Editing a nanobody against D,D-heptose 1,7-bisphosphate phosphatase

Target, a bacterial D,D-heptose 1,7-bisphosphate phosphatase: MKNKAVFFDRDGTILEMVYNEETEIIDSPSRPNEVRLSPGSIDVLKQLKSLGYLLVLISNQPGIGIKKLTEQNFEKIRRKFNEELEKGGVKLEKEYYCFHHPFAQIEEYRKKCNCRKPGIKFFKDAEEEFNIDLSKSWAIGDGVNDILAGDKAGTKTILIANLLESAYLSIIEDKLKGVKPDFIVKKPKEIISIIRE

Starting nanobody binder: EVQLVESGGGLVQPGGSLRLSCAASGYNLSKGIRGWYRQAPGKGREFVAAIYYPDRTNYADSVKGRFTISRDNSKNTVYLQMNSLRAEDTAVYYCAAYLGVRFYLEYWGQGTQVTVSS

Here is the predicted structure of the unmutated complex.
């Protein structure tokens, strides 16, 4: 019998985004003391595990290659993130990170790859490693690439649209090019009622 | 809708100069990554130059010292000043932009032809 999984993005999905008042930019955490789990995310992750889902993280992380983030600070953030999950009693089956970007300043990260979402390499890697039935699995995220990757990989998809304005939703719809999320939620706890069936 | 429109291409003699423009509409790109790729006949797209918020730049080794990327955020426009042009610079030049968290939102222009020929 094949396993079922939930594939989720990290930033903006289970990890809160950070607002920098000086630059007026909302972005991923850049320091470990900025790491905060989204409210309700621990409870959702525990319930998904109790429903028999493997928990798999797939995250695009171009910040090192673009020199927004040092490798050392990325590792500190990753450790803090996992400490916060552990405090809440959550353990992920696997974490996949893609560090590539077409405009990476660091040359070894400046490449076209199959792992940067909407590429599905990590979905396929997880499928093989953990014997996952992707058709009974979910991709969850707050961005276009999460939905496109999940759809292309054959999962069901949930878009988290917690504070999106109508103009931003229009941009997402344009980039989705006719692909629709199977569900759209505003709060993480809505995920459970959808997945429970 | 975000759109990128390149202009300023053309035919130029070796050693000459051109200035490419990439005007954006539909969204303010000042905090995005903007840049140029080029594609010569029969070859894949090749990185040329990029400009990062607030003002860092990066160049392919083949164009360093000859090309300069710059911007005018009040016009939502990025420029590529190409000096000392060589035959191997002949290509279609594509403007691209990446926006949003982790630069997920990708946009490309339709390209402008640059031909360096005597």
């Amino acid at each position: 019998m094949k396993n079922k999984a939930v594939f989720f993005d990290r930033d903006g999905t289970i990890l809160e985004m950070v607002y920098n008042e000086e630059t007026e930019i909302i972005d991923s955490p850049s320091r470990p003391n900025e790491v905060r789990l989204s409210p309700g995310s621990i409870d959702v992750l525990k319930q998904l595990k109790s429903l028999g889902y493997l928990l798999v993280l797939i995250s695009n992380q171009p910040g090192i290659g673009i020199k927004k983030l040092t490798e050392q600070n990325f590792e500190k953030i990753r450790r803090k993130f996992n400490e916060e999950l552990e405090k809440g009693g959550v353990k992920l089956e696997k974490e996949y990170y893609c560090f590539h970007h077409p405009f990476a300043q660091i040359e070894e990260y400046r490449k076209k790859c199959n792992c940067r979402k909407p590429g599905i390499k990590f979905f396929k890697d997880a499928e093989e490693e953990f014997n996952i039935d992707l058709s009974k699995s979910w991709a969850i995220g707050d961005g276009v690439n999460d939905i496109l990757a999940g759809d292309k990989a054959g999962t069901k998809t949930i878009l988290i649209a917690n504070l999106l304005e109508s103009a931003y939703l229009s941009i997402i719809e344009d980039k989705l090019k006719g692909v629709k999320p199977d569900f759209i939620v505003k709060k993480p706890k809505e995920i459970i009622s959808i997945i429970r069936e | 809708e975000v759109q990128l429109v390149e202009s300023g291409g053309g035919l130029v003699q070796p050693g000459g100069s051109l200035r490419l423009s990439c005007a954006a509409s539909g969204y303010n790109l000042s905090k995005g990554i903007r840049g140029w790729y080029r594609q010569a006949p029969g070859k894949g797209r090749e990185f040329v130059a990029a400009i990062y918020y607030p003002d860092r730049t990066n160049y392919a080794d083949s164009v360093k010292g000859r090309f300069t990327i710059s911007r005018d955020n009040s016009k939502n426009t990025v420029y590529l000043q190409m000096n000392s042009l060589r035959a191997e610079d002949t290509a279609v030049y594509y403007c691209a932009a990446y926006l949003g968290v982790r630069f997920y939102l990708e946009y490309w222009g339709q390209g402008t032809q640059v031909t360096v020929s005597s």

The site includes the target's loop from His101 to Gln105, an acidic stretch around Glu24, a polar region around Asp11 and Arg116, and a helix bearing Ile171 and Lys175. Both chains are numbered sequentially, without an antibody numbering scheme, and each has a Phe103 at the start. All structures and binding outcomes here come from computation, not experiment. Each design edits the working design, the best so far, and is compared with it.

1. What happens with N58Y and R102N together? Binder Asn58 in CDR2 rests on target Gln105, while binder Arg102 in CDR3 forms salt bridges with target Asp9 and Asp11. The pair is expected to enhance affinity and becomes the working design. The new tyrosine lies along target Phe103, Ala104 and Gln105, hydrogen-bonding to the Phe103 backbone, and the asparagine hydrogen-bonds to target Asp11 and Ser28. Broader packing or a better polar fit could explain the gain, but neither edit is isolated.

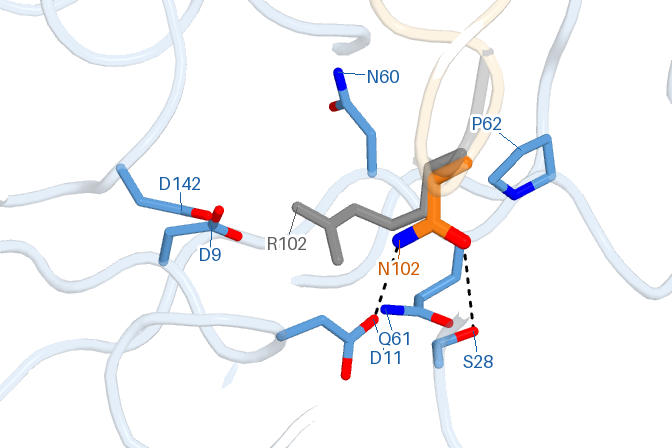
R102N near target Asp9, Asp11 and Ser28, with the old side chain gray, the new one orange and target residues blue. Each close-up shows one of several predicted models, with close polar atoms joined by dashes; only those that persist from model to model count as bonds in the text.

2. Binder Tyr98 in CDR3 packs against target His101, Pro102 and Phe103, so how does Y98E fare? It is expected to reduce affinity sharply and is dropped. The glutamate hydrogen-bonds to target His101 and forms a salt bridge with target Arg116, but the binder shifts position. These polar contacts apparently cannot replace a ring lying against the loop.

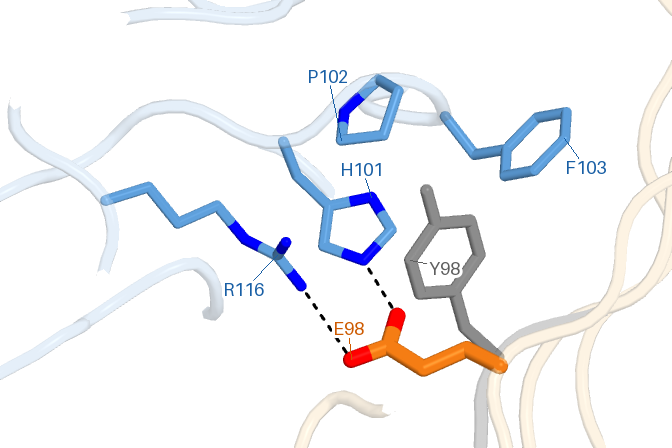
Y98E beside target His101, Pro102, Phe103 and Arg116.

3. What if Y98E comes with Y58M, replacing both binder tyrosines that line target His101 to Gln105? This design scores far below the working design and is set aside. The methionine touches only target Gln105, the glutamate again pairs with target Arg116, and the pose shifts. Since Y98E alone is predicted to be very harmful, the methionine's share is unclear.

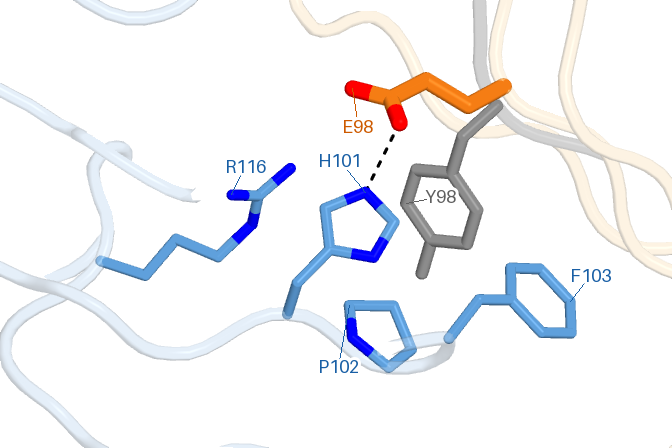
Y98E in this design, with target His101, Pro102, Phe103 and Arg116.

4. Binder Ile33 in CDR1 touches target Ile66 and Phe103. What does I33R do? It is predicted to impair binding severely and is not kept. No reliable binding arrangement emerges, plausibly because a long, charged side chain suits this hydrophobic spot poorly.

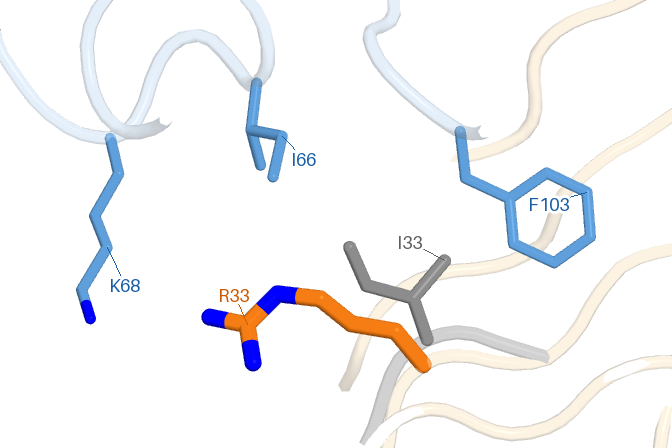
I33R laid onto the earlier design's pose, near target Ile66, Lys68 and Phe103.

5. How does G35F turn out, given that binder Gly35 in CDR1 only grazes target Phe103? The edit is expected to hurt badly, so the glycine stays. The variant cannot be placed on the target with confidence. The added ring probably takes space that target Phe103 needs.

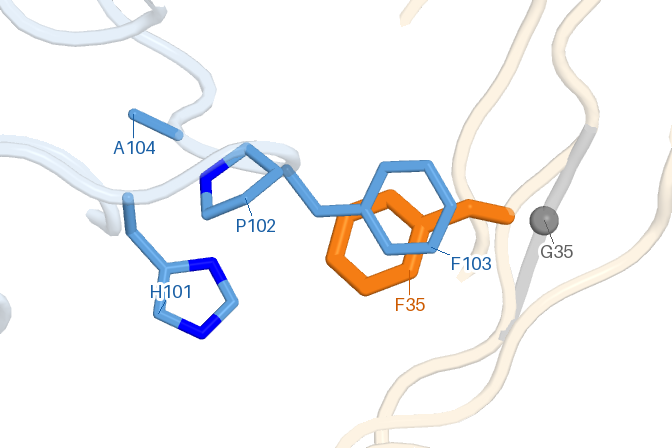
G35F laid onto the earlier design's pose, near target Pro102 and Phe103.

6. Binder Tyr58 lies along target Phe103, Ala104 and Gln105. What follows from Y58D? The design scores below the working design, which stands. The aspartate touches target Gln105 and gains a salt bridge with target Arg110, but loses the other contacts. A short, charged group seems a poor match here, perhaps because an exposed salt bridge repays little of the cost of shedding water.

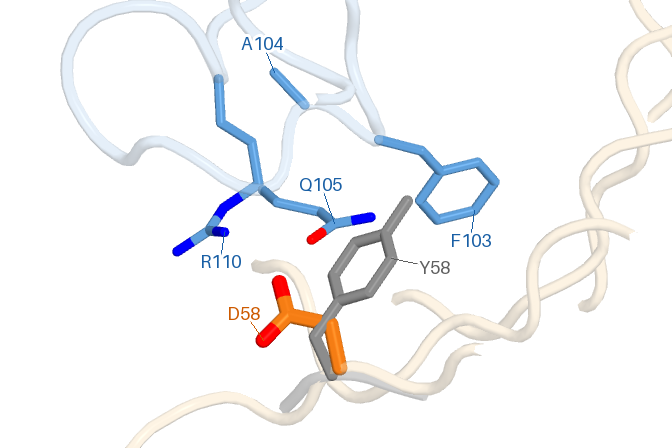
Y58D with target Phe103, Ala104, Gln105 and Arg110.

7. In CDR3, binder Val101 touches target Met17 and Asp27, and binder Phe103 packs on target Ile66 and His101. What do V101P and F103Y bring? Together they are predicted to improve binding, and both are carried forward. The proline stays on target Met17, and the tyrosine packs on target Ile25 and His101. Binder Lys31 gains a salt bridge with target Glu24, though binder Tyr58 loses contact with target Phe103. Proline may steady the loop, but the credit cannot be divided.

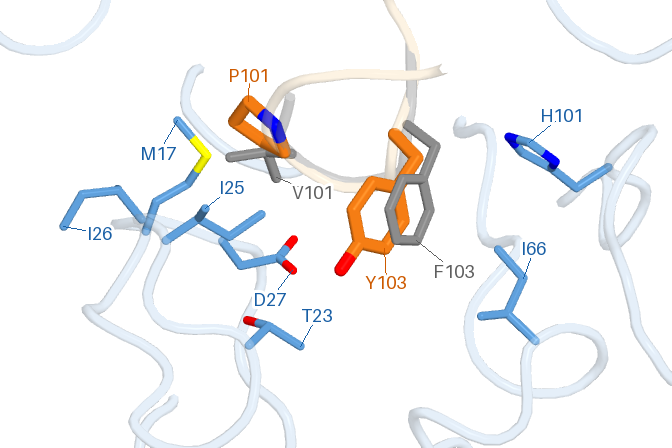
V101P and F103Y among target Met17, Ile25, Asp27, Ile66 and His101.

8. What is the effect of Y53S with P101V? Binder Tyr53 in CDR2 packs on target Thr23 and Glu24 and hydrogen-bonds to the latter, while binder Pro101 touches target Met17. The pair is expected to reduce affinity greatly and is discarded. The serine scarcely reaches target Thr23, the valine keeps target Met17, and binder Lys31 loses its salt bridge. A looser CDR3 or a weaker hold on the acidic stretch could contribute.

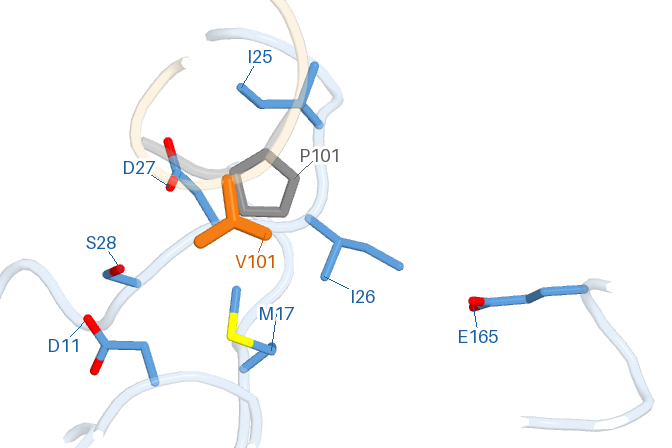
P101V near target Met17, Ile25 and Asp27.

9. Binder Tyr53 sits on target Thr23 and Glu24, and binder Gly100 in CDR3 just brushes target Ile25. How do Y53L and G100A compare? They score far below the working design, and neither is kept. The leucine retains only target Thr23, the alanine packs on target Ile25, and binder Arg56 loses its hydrogen bonds to target Ile66 and Gln105. The loop may need glycine's flexibility or small size, though the paired edits leave that unproven.

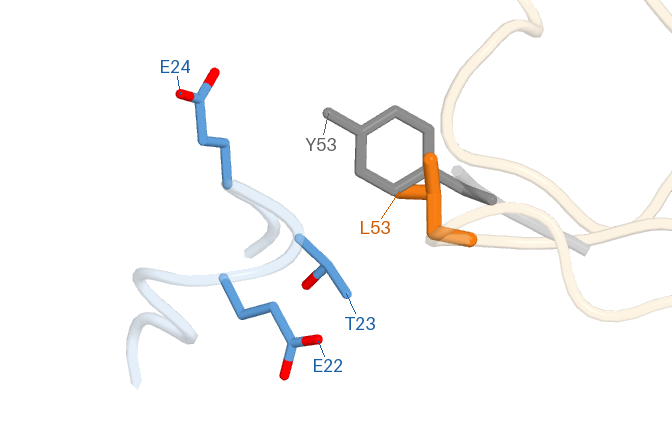
Y53L beside target Glu22, Thr23 and Glu24.

10. What comes of Y27W, where binder Tyr27 in CDR1 leans on target Ile171? It is predicted to be harmless but no help, so the working design stands. Tryptophan touches the same residue, suggesting that the larger ring finds nothing more to grip.

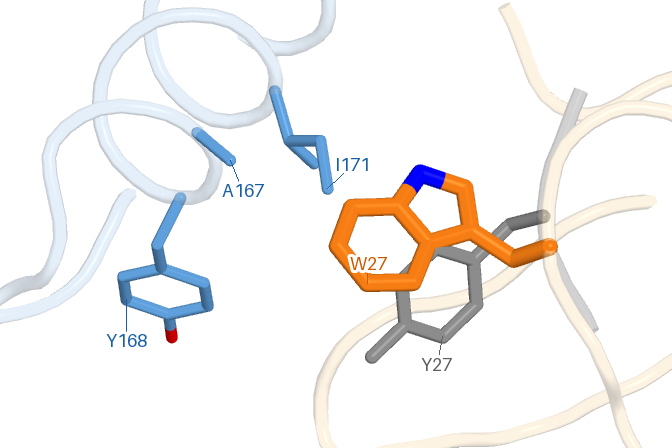
Y27W near target Ala167, Tyr168 and Ile171.

11. Binder Tyr107 in CDR3 packs on target Lys175. What does Y107R change? Predicted affinity is about the same, and the edit is not adopted. The arginine forms a salt bridge with target Asp174, and binder Glu106 trades its backbone hydrogen bond to target Lys175 for a salt bridge. The new charge pairs seem only to offset what is lost.

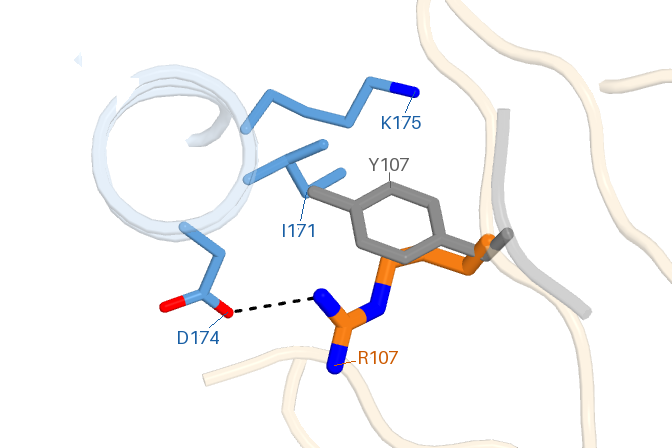
Y107R with target Ile171, Asp174 and Lys175.

12. Binder Tyr104 in CDR3 packs on target Gly143 and Val144, and its backbone hydrogen-bonds to target Asn145. How does Y104D do? It is expected to enhance affinity and joins the working design. The aspartate keeps the backbone bond, hydrogen-bonds to target Asn60 and forms a salt bridge with target Arg116, while binder Leu105 takes over packing on target Val144. A small acid likely complements this polar spot better than a ring does.

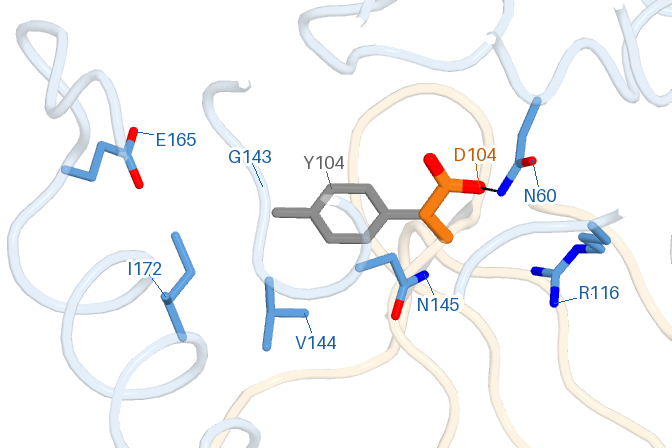
Y104D among target Asn60, Arg116, Gly143, Val144 and Asn145.

13. What happens when Y53V and P54G are combined in CDR2? Binder Tyr53 contacts target Thr23 and Glu24, and binder Pro54 grazes target Glu22. The design scores level with the working design and does not replace it. The valine packs on target Glu22 and Thr23, while the glycine makes no lasting contact. The tyrosine's hydrogen bond to target Glu24 appears dispensable here.

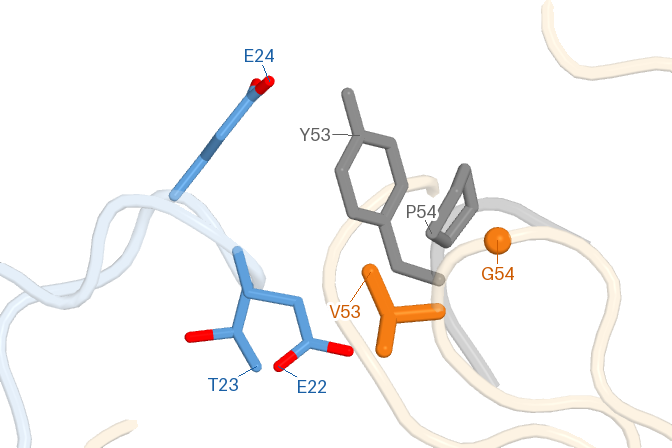
Y53V and P54G beside target Glu22, Thr23 and Glu24.

14. Binder Pro101 touches target Met17, and the backbone of binder Glu106 hydrogen-bonds to target Lys175. What do P101I and E106Y do? They are expected to hurt and are dropped. Both contacts survive, so these do not explain the result, although binder Tyr103 leaves target Ile25. Losing proline's rigidity is one possibility, but the edits are not separated.

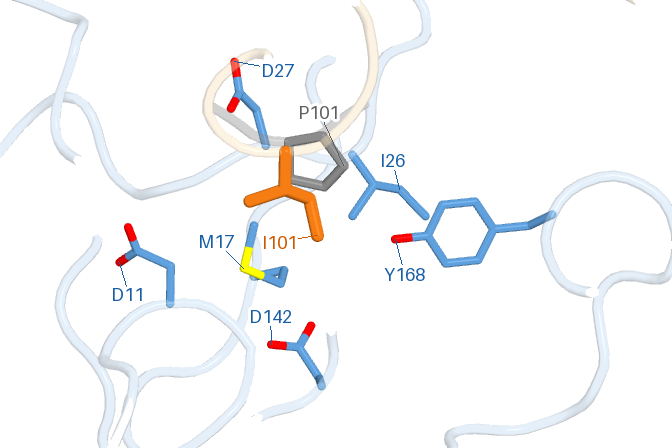
P101I near target Met17, Ile26 and Asp27.

15. How do Y27D and Y58Q fare, with binder Tyr27 on target Ile171 and binder Tyr58 along target Phe103 to Gln105? Little change in affinity is expected, and the working design is retained. The aspartate has no steady partner, and the glutamine touches only target Gln105. Neither ring seems essential here, and position 58 may accept a neutral amide more readily than an acid.

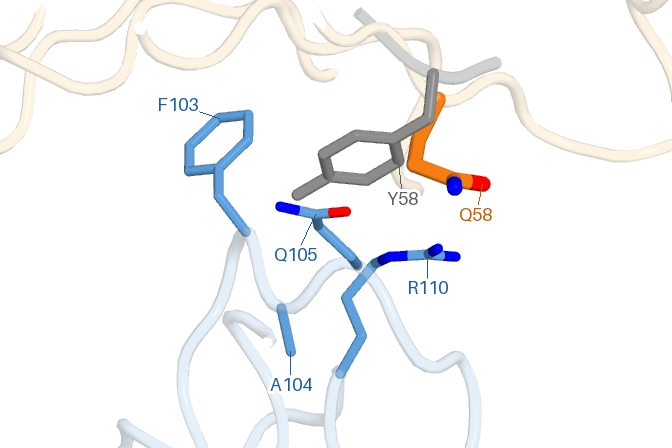
Y58Q with target Phe103, Ala104, Gln105 and Arg110.

16. In CDR2, binder Tyr52 packs on target Ile66 and hydrogen-bonds to the target's Phe103 backbone, while binder Arg56 hydrogen-bonds to target Ile66 and Gln105. What about Y52F with R56K? The pair is predicted to be harmless, without a gain, and is not kept. The phenylalanine still packs on target Ile66, and the lysine still bonds to target Gln105. The lost hydrogen bonds to the target's backbone evidently add little.

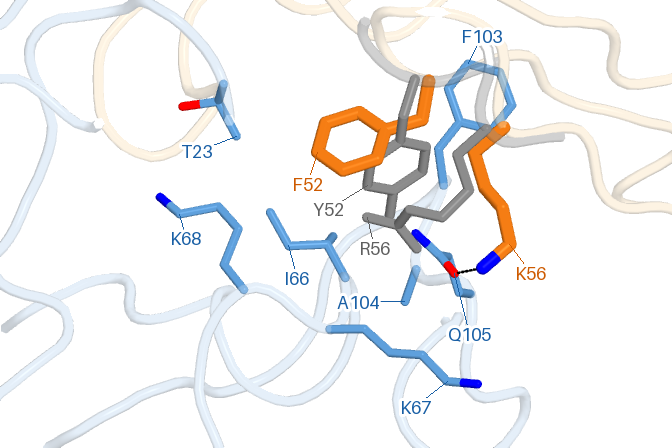
Y52F and R56K near target Ile66, Phe103 and Gln105.

17. Binder Ala96, at the base of CDR3, touches target Phe103. What is the result of A96M? It is predicted to impair binding, so alanine remains. The methionine also touches target Phe103, but binder Tyr53 loses target Glu24 and binder Asn102 loses its hydrogen bond to target Asp11. The extra bulk may nudge the binder out of register.

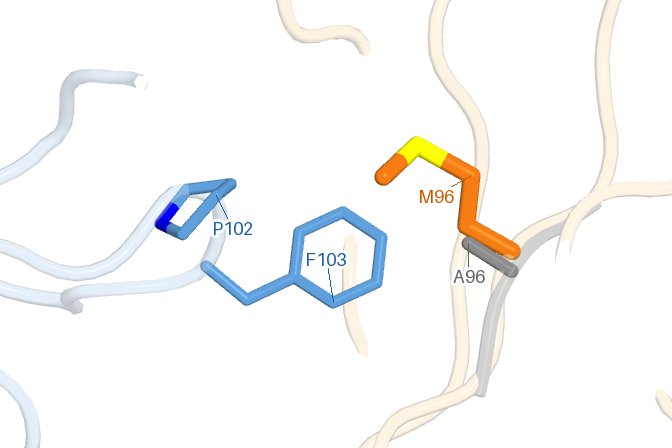
A96M beside target Pro102 and Phe103.

18. What does Y53V do alone, replacing the binder tyrosine on target Thr23 and Glu24? It scores about even with the working design, which stays. The valine touches only target Thr23. The ring therefore seems optional, hinting that the large predicted losses in designs 8 and 9 owe something to P101V and G100A, although serine and leucine are never tested alone.

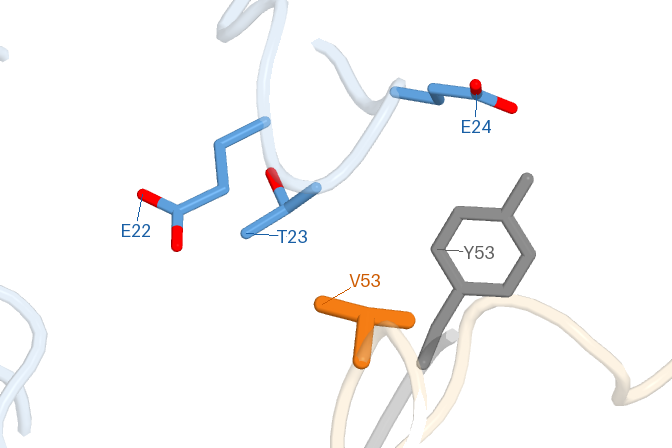
Y53V alone, beside target Glu22, Thr23 and Glu24.

Design 12 is the best overall, carrying N58Y, V101P, R102N, F103Y and Y104D. It has a confidently modelled interface and scores far above the starting design.

Final sequence: EVQLVESGGGLVQPGGSLRLSCAASGYNLSKGIRGWYRQAPGKGREFVAAIYYPDRTYYADSVKGRFTISRDNSKNTVYLQMNSLRAEDTAVYYCAAYLGPNYDLEYWGQGTQVTVSS

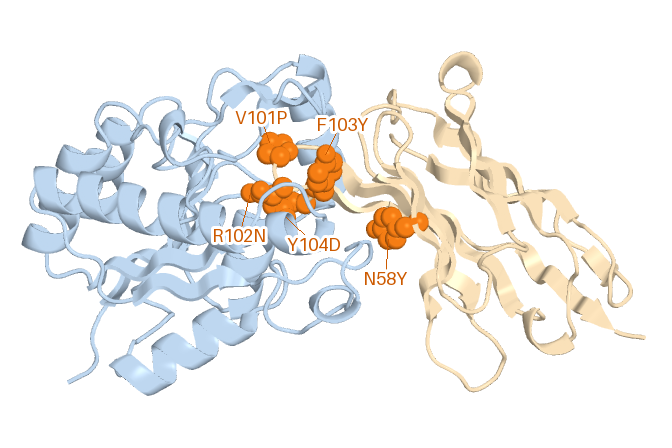
The whole final complex, with the target pale blue, the binder pale orange and side chains that differ from the start as orange spheres.

The predictions favor a snug, largely hydrophobic cradle for target Phe103: an aromatic ring at binder position 98, a nonpolar residue at 33, and small residues at 35 and 96. Binder Tyr37, Phe47 and Ala50 complete it but are untested. In CDR3, they favor a small acid at 104, facing target Asn60 and Arg116. Binder Pro101, Asn102, Tyr103 and Tyr58 are favored with less certainty, since each arrives in a pair, and Gly100 is safest left alone. Binder positions 27, 52, 53, 54, 56 and 107 accept some substitutions with little predicted change. The edits to avoid are those that crowd target Phe103, put charge into its cradle, or swap the packing at binder positions 58 and 98 for an acid's salt bridge.